Substitutions in a nanobody designed against a bacterial PIN domain-containing protein

Target sequence: MPDKQVFVLDANIIVSAVLLPRSLTRKAFDKVLRDGEIVVSEAVVNELDEVLRRPKLNNYVHEEERIQFLMMLLRESRIVRGNRVVEDCRDPKDNKYLELALEAGANCILSGDKDLLVLHPYHGIKIRNPQQFLDGE

Starting nanobody (VHH) sequence: EVQLVESGGGLVQPGGSLRLSCTASGMSSGFFFMGWYRQAPGNQRELAATIYSNGGTVYADSVKGRFTISRDKNTVYLQMNSLKPEDTAVYYCHLFLLSDNRYFEEYWGQGTQVTVSS

This is the structural model for those sequences.
């Protein structure tokens, strides 16, 4: 059987997938679930929880639905812990995705953030936006 | 082995109150979510209320303002006030936890019948 691929997703990819179920981002998210395994760190889970609980999202999706989506995501994910620290991203708060990807031996980081995308390839790890990922890049 | 011990269900008149409890044991790590789902005959199981390990709470719209979830260590309580016939269901304790530091897993209680008789 082919080896399972390992993915890191930034929080905005996940938020977009929740809010826009017919979007390009949701198609990419669904393909990630088919192709492999999502990894998360405690820092990434904390950010996801914070972002998905924002009250202004109530105008689009009920909080209970967003929490059920988070539970589904976590059920399909593996937690990765480690002490790796990097400072390679222009926005320091995004270094946690690079750290996670290195620690997990990830194949790809899925992100729309230009500060992350500019680092592609990062130590052999792809950094792709949803369109690039769906196009096989 | 993870085990859930539920209690507190029963028969109550409309407008009455019940308090459910659920205690989790056998966990190698703490829970991430713990709470209650409910299932009326012929329906799918739906969230009633859940609480995060950090204390944050989420309620279904149908119970908001009437139900209160609270936590004491590995025990969660669901205080159900102003009960209505439509609250009649089997209430399942739900535990969502990190198993052996690698994967999230979920566990379900055996269920506790709540009947609100008109």
């Amino acid at each position: 059987m082919p080896d399972k691929q390992v993915f890191v997703l930034d929080a905005n990819i996940i938020v977009s997938a929740v809010l826009l179920p017919r979007s390009l981002t949701r198609k990419a998210f669904d393909k990630v679930l088919r192709d492999g395994e999502i990894v998360v760190s405690e820092a990434v889970v904390n950010e996801l929880d914070e972002v998905l609980r924002r009250p202004k999202l109530n105008n689009y999706v009920h909080e209970e639905e967003r929490i059920q989506f988070l539970m589904m995501l976590l059920r399909e994910s593996r937690i990765v812990r480690g002490n790796r620290v990097v400072e390679d991203c222009r926005d320091p708060k995004d270094n946690k995705y690079l750290e996670l990807a290195l620690e997990a031996g990830a194949n790809c980081i899925l992100s729309g953030d230009k500060d992350l995308l500019v680092l592609h390839p990062y130590h052999g790890i792809k950094i792709r936006n949803p369109q690039q990922f769906l196009d096989g890049e | 082995e993870v085990q859930l011990v539920e209690s507190g269900g029963g028969l109550v008149q409309p407008g009455g109150s019940l308090r459910l409890s659920c205690t989790a044991s056998g966990m190698s790590s703490g829970f991430f979510f713990m709470g209650w789902y409910r299932q009326a005959p012929g329906n799918q199981r739906e969230l009633a209320a859940t609480i995060y390990s950090n204390g944050g709470t989420v309620y279904a719209d149908s119970v908001k303002g009437r139900f209160t979830i609270s936590r004491d260590k590995n025990t969660v309580y669901l205080q159900m006030n102003s009960l209505k016939p439509e609250d009649t269901a089997v209430y399942y304790c739900h535990l969502f936890l990190l198993s052996d530091n690698r994967y999230f897993e979920e566990y379900w209680g055996q269920g506790t019948q709540v009947t609100v008789s008109s």

The site on this PIN domain-containing protein is mostly helical. Target residues Val45, Ile67, Met71 and Leu74 form a hydrophobic patch, accompanied by the charged Asp49, Arg53, Glu63, Glu64 and Arg75. The nanobody covers this surface with its three CDR loops and part of its framework, and CDR3 also reaches target Glu37 and a loop bearing Arg78 and Ile79. Numbering is sequential along each chain and follows no antibody scheme. All structures and outcomes here are computed predictions, not laboratory measurements. Each mutant is built on and compared with the parent sequence, meaning the best nanobody up to that point.

S29R replaces a CDR1 serine that has no lasting contact with the target. Predicted affinity is essentially unchanged, and the substitution is not kept. Arg29 lies near target Arg81, where it finds a like charge instead of a partner, apparently at little cost.

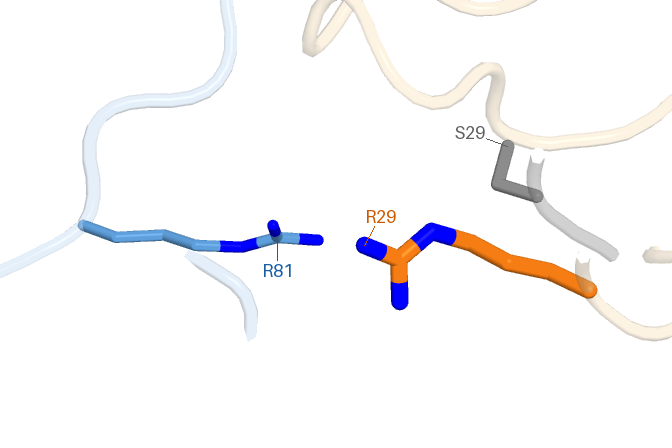
Close-up of S29R, with the old side chain in gray, the new one in orange and target Arg81 in blue. The close-ups each come from a single predicted structure, whose polar contacts are dashed; only those that persist from model to model count as bonds in the text.

T57V alters a CDR2 threonine that only grazes target Arg53. The mutant comes out level in the prediction, so the parent sequence stands. Val57 merely brushes target Glu63, and the exchange of a hydroxyl for a methyl group probably matters little in so loosely engaged a side chain.

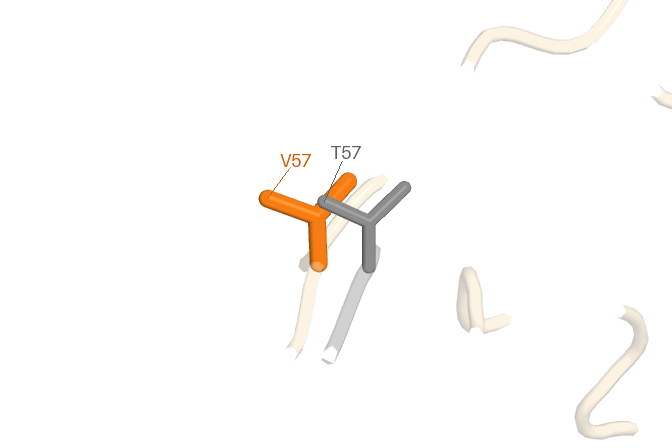
Close-up of T57V, with no target residue near enough to be drawn.

R102W changes a CDR3 residue whose backbone hydrogen-bonds to the backbone of target Ile79. Predicted affinity is lower, and Arg102 stays. The mutant cannot be placed reliably on the target, so its contacts are unknown. Tryptophan has the same backbone groups, but its bulky ring may disturb the loop shape that aligns them.

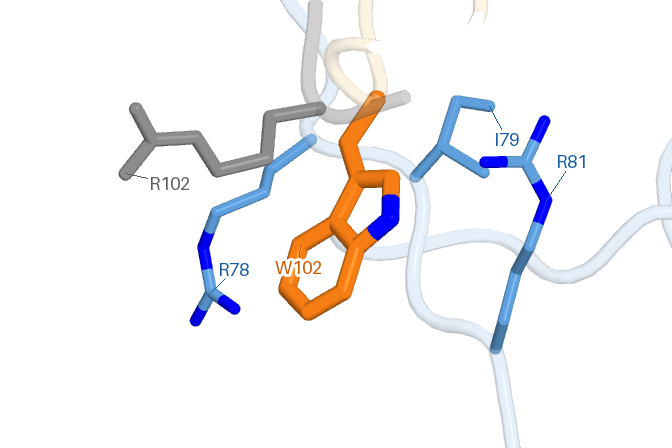
R102W, shown with target Arg78, Ile79 and Arg81.

Y52L/E106L puts leucine at two polar positions. In CDR2, Tyr52 hydrogen-bonds to target Asp49 and rests against Asp49, Arg53 and Ile67, while in CDR3, Glu106 forms a salt bridge with target Arg75. The modelled interface deteriorates, and the pair is dropped. No dependable binding geometry emerges. Leucine can make neither polar interaction, which is a plausible cause, although the two effects cannot be separated.

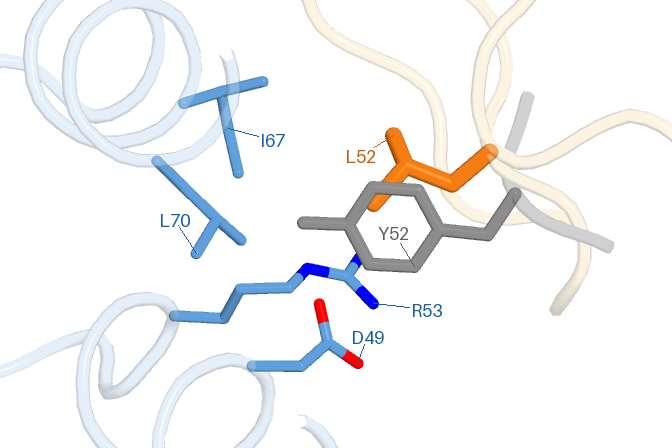
The Y52L substitution, with target Asp49, Arg53, Ile67 and Leu70.

Y103T replaces a CDR3 tyrosine that hydrogen-bonds to target Glu37 and lies against target Arg78. The change is expected to reduce affinity and is discarded. The resulting complex is too uncertain to inspect. Threonine retains a hydroxyl, but it probably lacks the reach to meet the glutamate, and it has no ring to lay against the arginine.

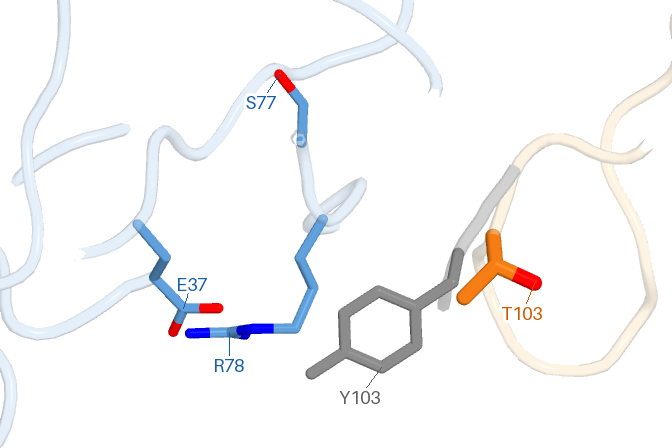
Y103T, shown with target Glu37, Ser77 and Arg78.

Y59K introduces a positive charge in CDR2, where Tyr59 makes only glancing contact with target Glu64. The prediction hardly distinguishes it from the parent sequence, which is retained. Lys59 remains at the margin of that glutamate and forms no salt bridge. Elsewhere, nanobody Asp61 loses its hydrogen bond to target His62 and nanobody His94 leaves target Met71, with no evident net penalty.

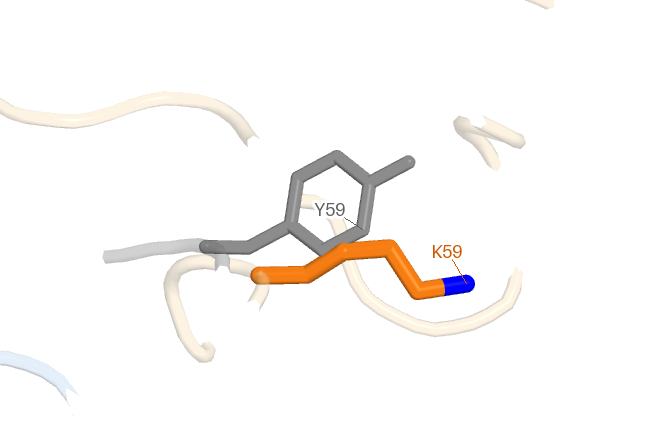
Close-up of Y59K, with no target residue within drawing distance.

N101Y places an aromatic ring at a CDR3 position that has no persistent target contact. This mutant comes out behind in the prediction and is set aside. It has no well-defined placement on the target, and the contacts do not explain why. Asn101 may help to shape the loop.

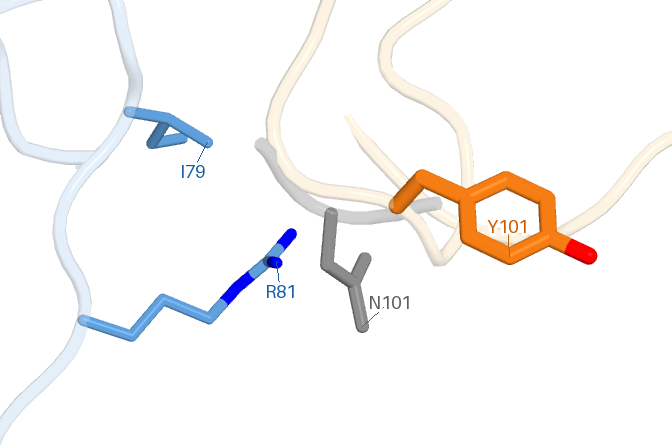
N101Y, shown with target Ile79 and Arg81.

F96L exchanges a CDR3 phenylalanine that sits against target Met71, Leu74 and Arg75. Predicted affinity is much higher, and the mutant becomes the parent sequence. Leu96 touches the same residues, but contacts shift elsewhere. Framework Leu47 now meets target Gln68, and framework Asp61 gains a backbone hydrogen bond with target Glu64. Nanobody Tyr52 moves its hydrogen bond from target Asp49 to Asn46 and leaves Arg53, while nanobody Phe32 leaves target Leu74. The smaller, still hydrophobic leucine may fit the helix more comfortably and let the whole nanobody settle differently.

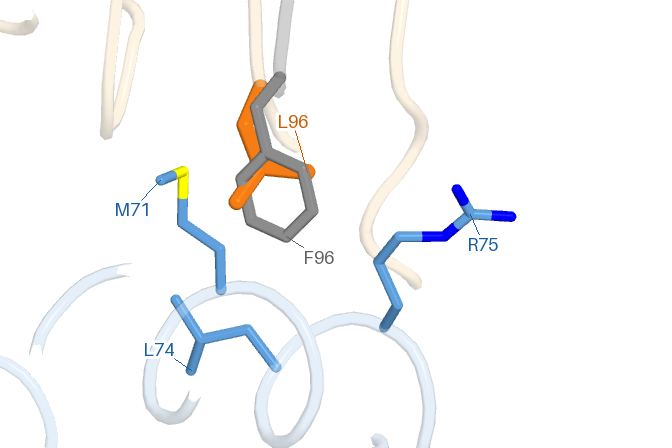
F96L, shown with target Met71, Leu74 and Arg75.

V58T brings a hydroxyl to CDR2, where Val58 lies against target Glu63, Glu64 and Ile67. The modelled interface improves, and the substitution is carried forward with F96L. Thr58 preserves that packing and adds hydrogen bonds to target Arg53 and Glu63. Threonine is nearly the same shape as valine, so it probably fills the same space while better satisfying its charged neighbors.

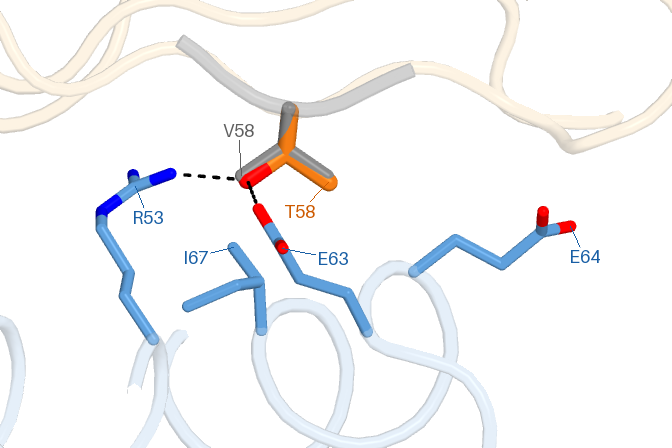
V58T, shown with target Arg53, Glu63, Glu64 and Ile67.

Y52I replaces the CDR2 tyrosine, which now contacts target Val45, Asn46 and Asp49 and hydrogen-bonds to Asn46. The substitution is computed to be strongly unfavorable and is not adopted. Ile52 touches only target Asp49. Nanobody Gly56 loses a backbone hydrogen bond to target Arg53, and nanobody Phe31 takes over from Phe32 on target Val45. A purely nonpolar side chain seems ill suited to this polar part of the site.

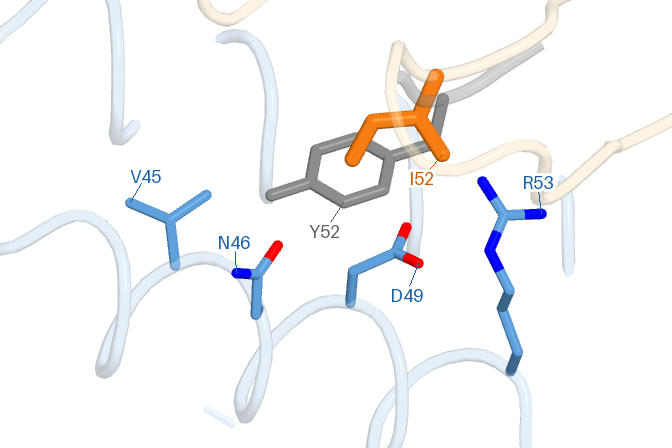
Y52I, shown with target Val45, Asn46, Asp49 and Arg53.

L96I swaps the CDR3 leucine on target Met71, Leu74 and Arg75 for its isomer. Predicted affinity is about the same, and Leu96 remains. Ile96 reaches only target Met71, but nanobody Thr50 and His94 also come to rest on that methionine, and nanobody Tyr37 gains a hydrogen bond to target Gln68. These gains may offset the lost packing.

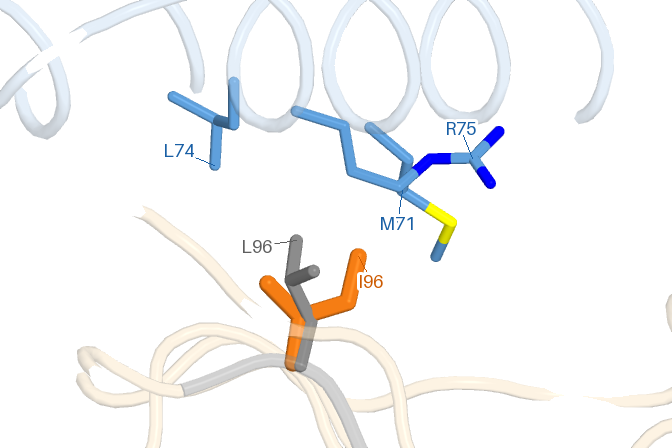
L96I, shown with target Met71, Leu74 and Arg75.

F32N/F104Y makes two hydrophobic positions more polar. Phe32 in CDR1 contacts target Val45 and Ile79, and Phe104 in CDR3 contacts target Val40, Leu74 and Ile79. The mutant falls far behind in the prediction, and both phenylalanines stay. Asn32 has no stable target contact, Tyr104 keeps only target Leu74, and nanobody Leu96 loses its hold on that leucine. Reduced hydrophobic packing is the likely cause, though neither substitution can be blamed individually.

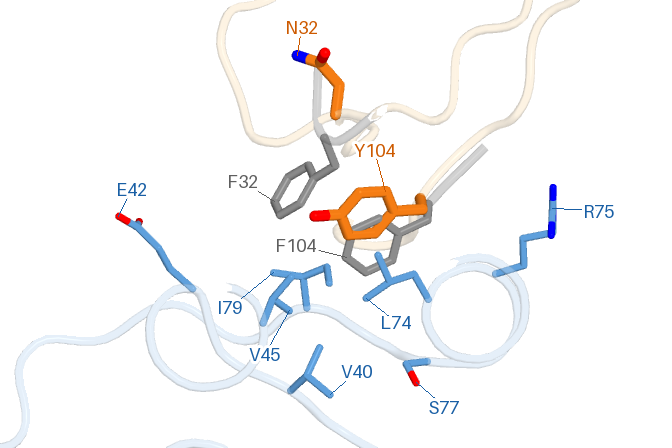
F32N/F104Y, with target residues including Val40, Val45, Leu74 and Ile79.

Y52S/E106D shortens two side chains. Tyr52 lies against target Val45, Asn46 and Asp49, hydrogen-bonding to Asn46, and nanobody Glu106 is salt-bridged to target Arg75. Together the substitutions are expected to enhance affinity, and both enter the parent sequence. Ser52 hydrogen-bonds to target Asp49, and Asp106 maintains the salt bridge. Nanobody Phe31 gains a backbone hydrogen bond to target Glu42 and settles on Val45 and Asp49. In exchange, nanobody Phe32 leaves target Val45, and the hydrogen bonds from nanobody Thr58 and Asp61 to target Glu63 and His62 disappear. Serine may make room for CDR1 while still offering a hydroxyl, but neither substitution is examined alone.

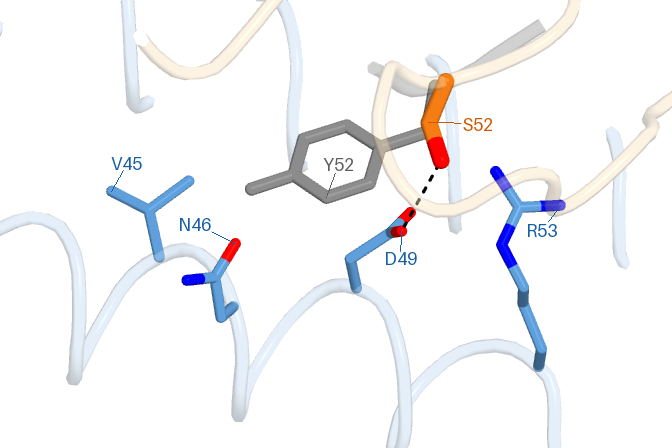
The Y52S substitution, with target Val45, Asn46, Asp49 and Arg53.

F31L/S52K alters CDR1 and CDR2 together. Phe31 covers target Val45, Asp49 and Leu74 and bonds through its backbone to Glu42, while nanobody Ser52 hydrogen-bonds to target Asp49. The modelled interface deteriorates sharply, and the parent sequence is unchanged. Leu31 retains only target Val45. Lys52 forms a salt bridge with target Asp49 and a hydrogen bond to Asn46, but nanobody Asn54 loses its hydrogen bonds to both, and nanobody Gly56 loses its backbone bond to target Arg53. The long lysine may displace existing partners, and the leucine may cover too little surface; their shares are unresolved.

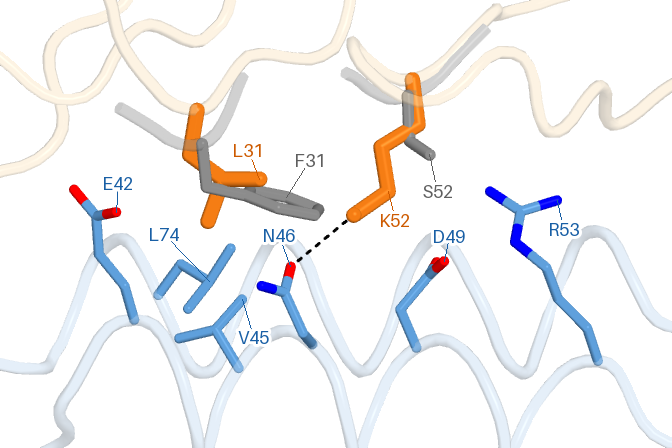
F31L/S52K, shown with target Glu42, Val45, Asn46, Asp49, Arg53 and Leu74.

Y59L replaces the CDR2 tyrosine that skims target Glu64. The substitution is computed to be roughly neutral and is not retained. Leu59 is just as peripheral, which probably explains the tolerance. Nanobody Thr58 and Asp61 recover their hydrogen bonds to target Glu63 and His62, without apparent benefit.

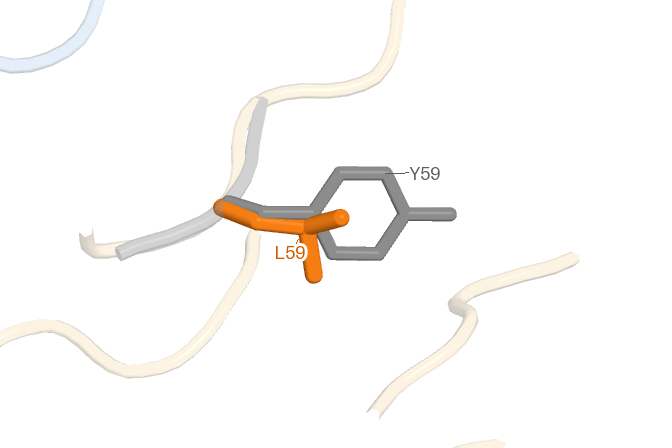
Close-up of Y59L, with no target residue close enough to appear.

S52W puts tryptophan in place of the CDR2 serine that hydrogen-bonds to target Asp49. Predicted affinity is much lower, and Ser52 is kept. Trp52 presses against target Val45, Asp49 and Leu70 but lacks the hydrogen bond. Nanobody Phe31 loses its bond to target Glu42 and its contact with Asp49, and nanobody Asn54 loses its bond to target Asn46. Since tyrosine is tolerated here and isoleucine is not, size alone is an unlikely explanation; crowding and the missing hydroxyl probably both contribute.

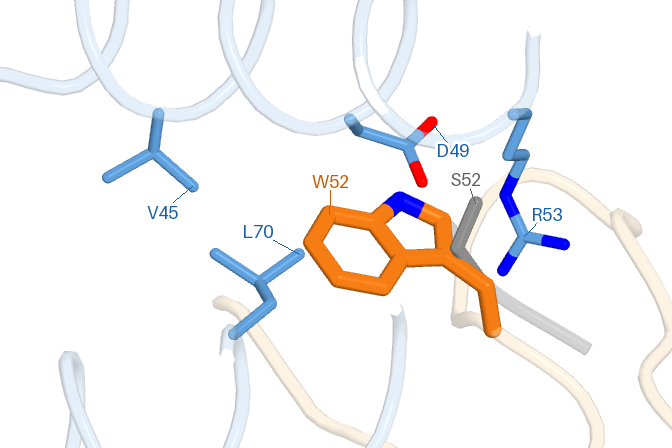
S52W, shown with target Val45, Asp49, Arg53 and Leu70.

The best design overall is Y52S/V58T/F96L/E106D. It comes out far ahead of the starting nanobody in the prediction, and its interface is modelled with confidence.

Final sequence: EVQLVESGGGLVQPGGSLRLSCTASGMSSGFFFMGWYRQAPGNQRELAATISSNGGTTYADSVKGRFTISRDKNTVYLQMNSLKPEDTAVYYCHLLLLSDNRYFEDYWGQGTQVTVSS

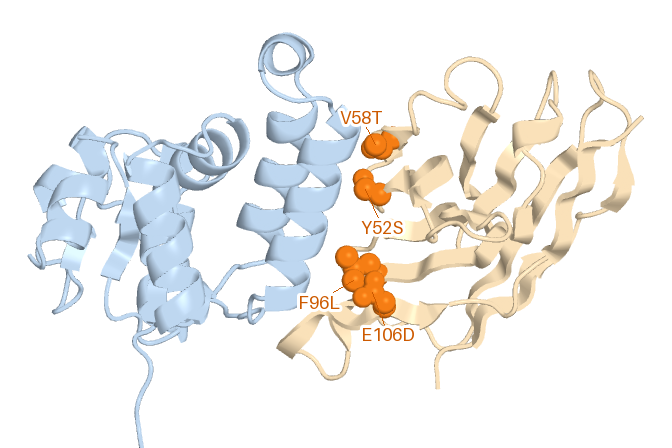
The whole final complex, with the target in pale blue, the nanobody in pale orange and the side chains that differ from the start as orange spheres.

The predictions favor a binder that covers the target's hydrophobic patch with nonpolar side chains and meets the surrounding charges with compact polar ones. Nanobody Phe31, Phe33, Leu96, Leu98 and Phe104 together cover target Val45, Ile67, Leu70, Met71, Leu74 and Ile79, with leucine or isoleucine preferred to phenylalanine at position 96. In CDR2, the favored arrangement has hydroxyl-bearing Ser52 and Thr58, which join Asn54 and the loop backbone in hydrogen bonding to target Asn46, Asp49 and Arg53. In CDR3, it keeps Arg102 paired through its backbone with target Ile79, Tyr103 reaching target Glu37, and an acidic residue at position 106 facing target Arg75.

The predictions disfavor isoleucine or tryptophan at nanobody position 52, tyrosine at 101, tryptophan at 102 and threonine at 103. They also disfavor Y52L/E106L, F32N/F104Y and F31L/S52K, judged only as pairs, which suggests preserving both the polar network and the phenylalanines at 31, 32 and 104. The peripheral side chains at positions 29, 57 and 59 tolerate the substitutions tried but offer no predicted gain.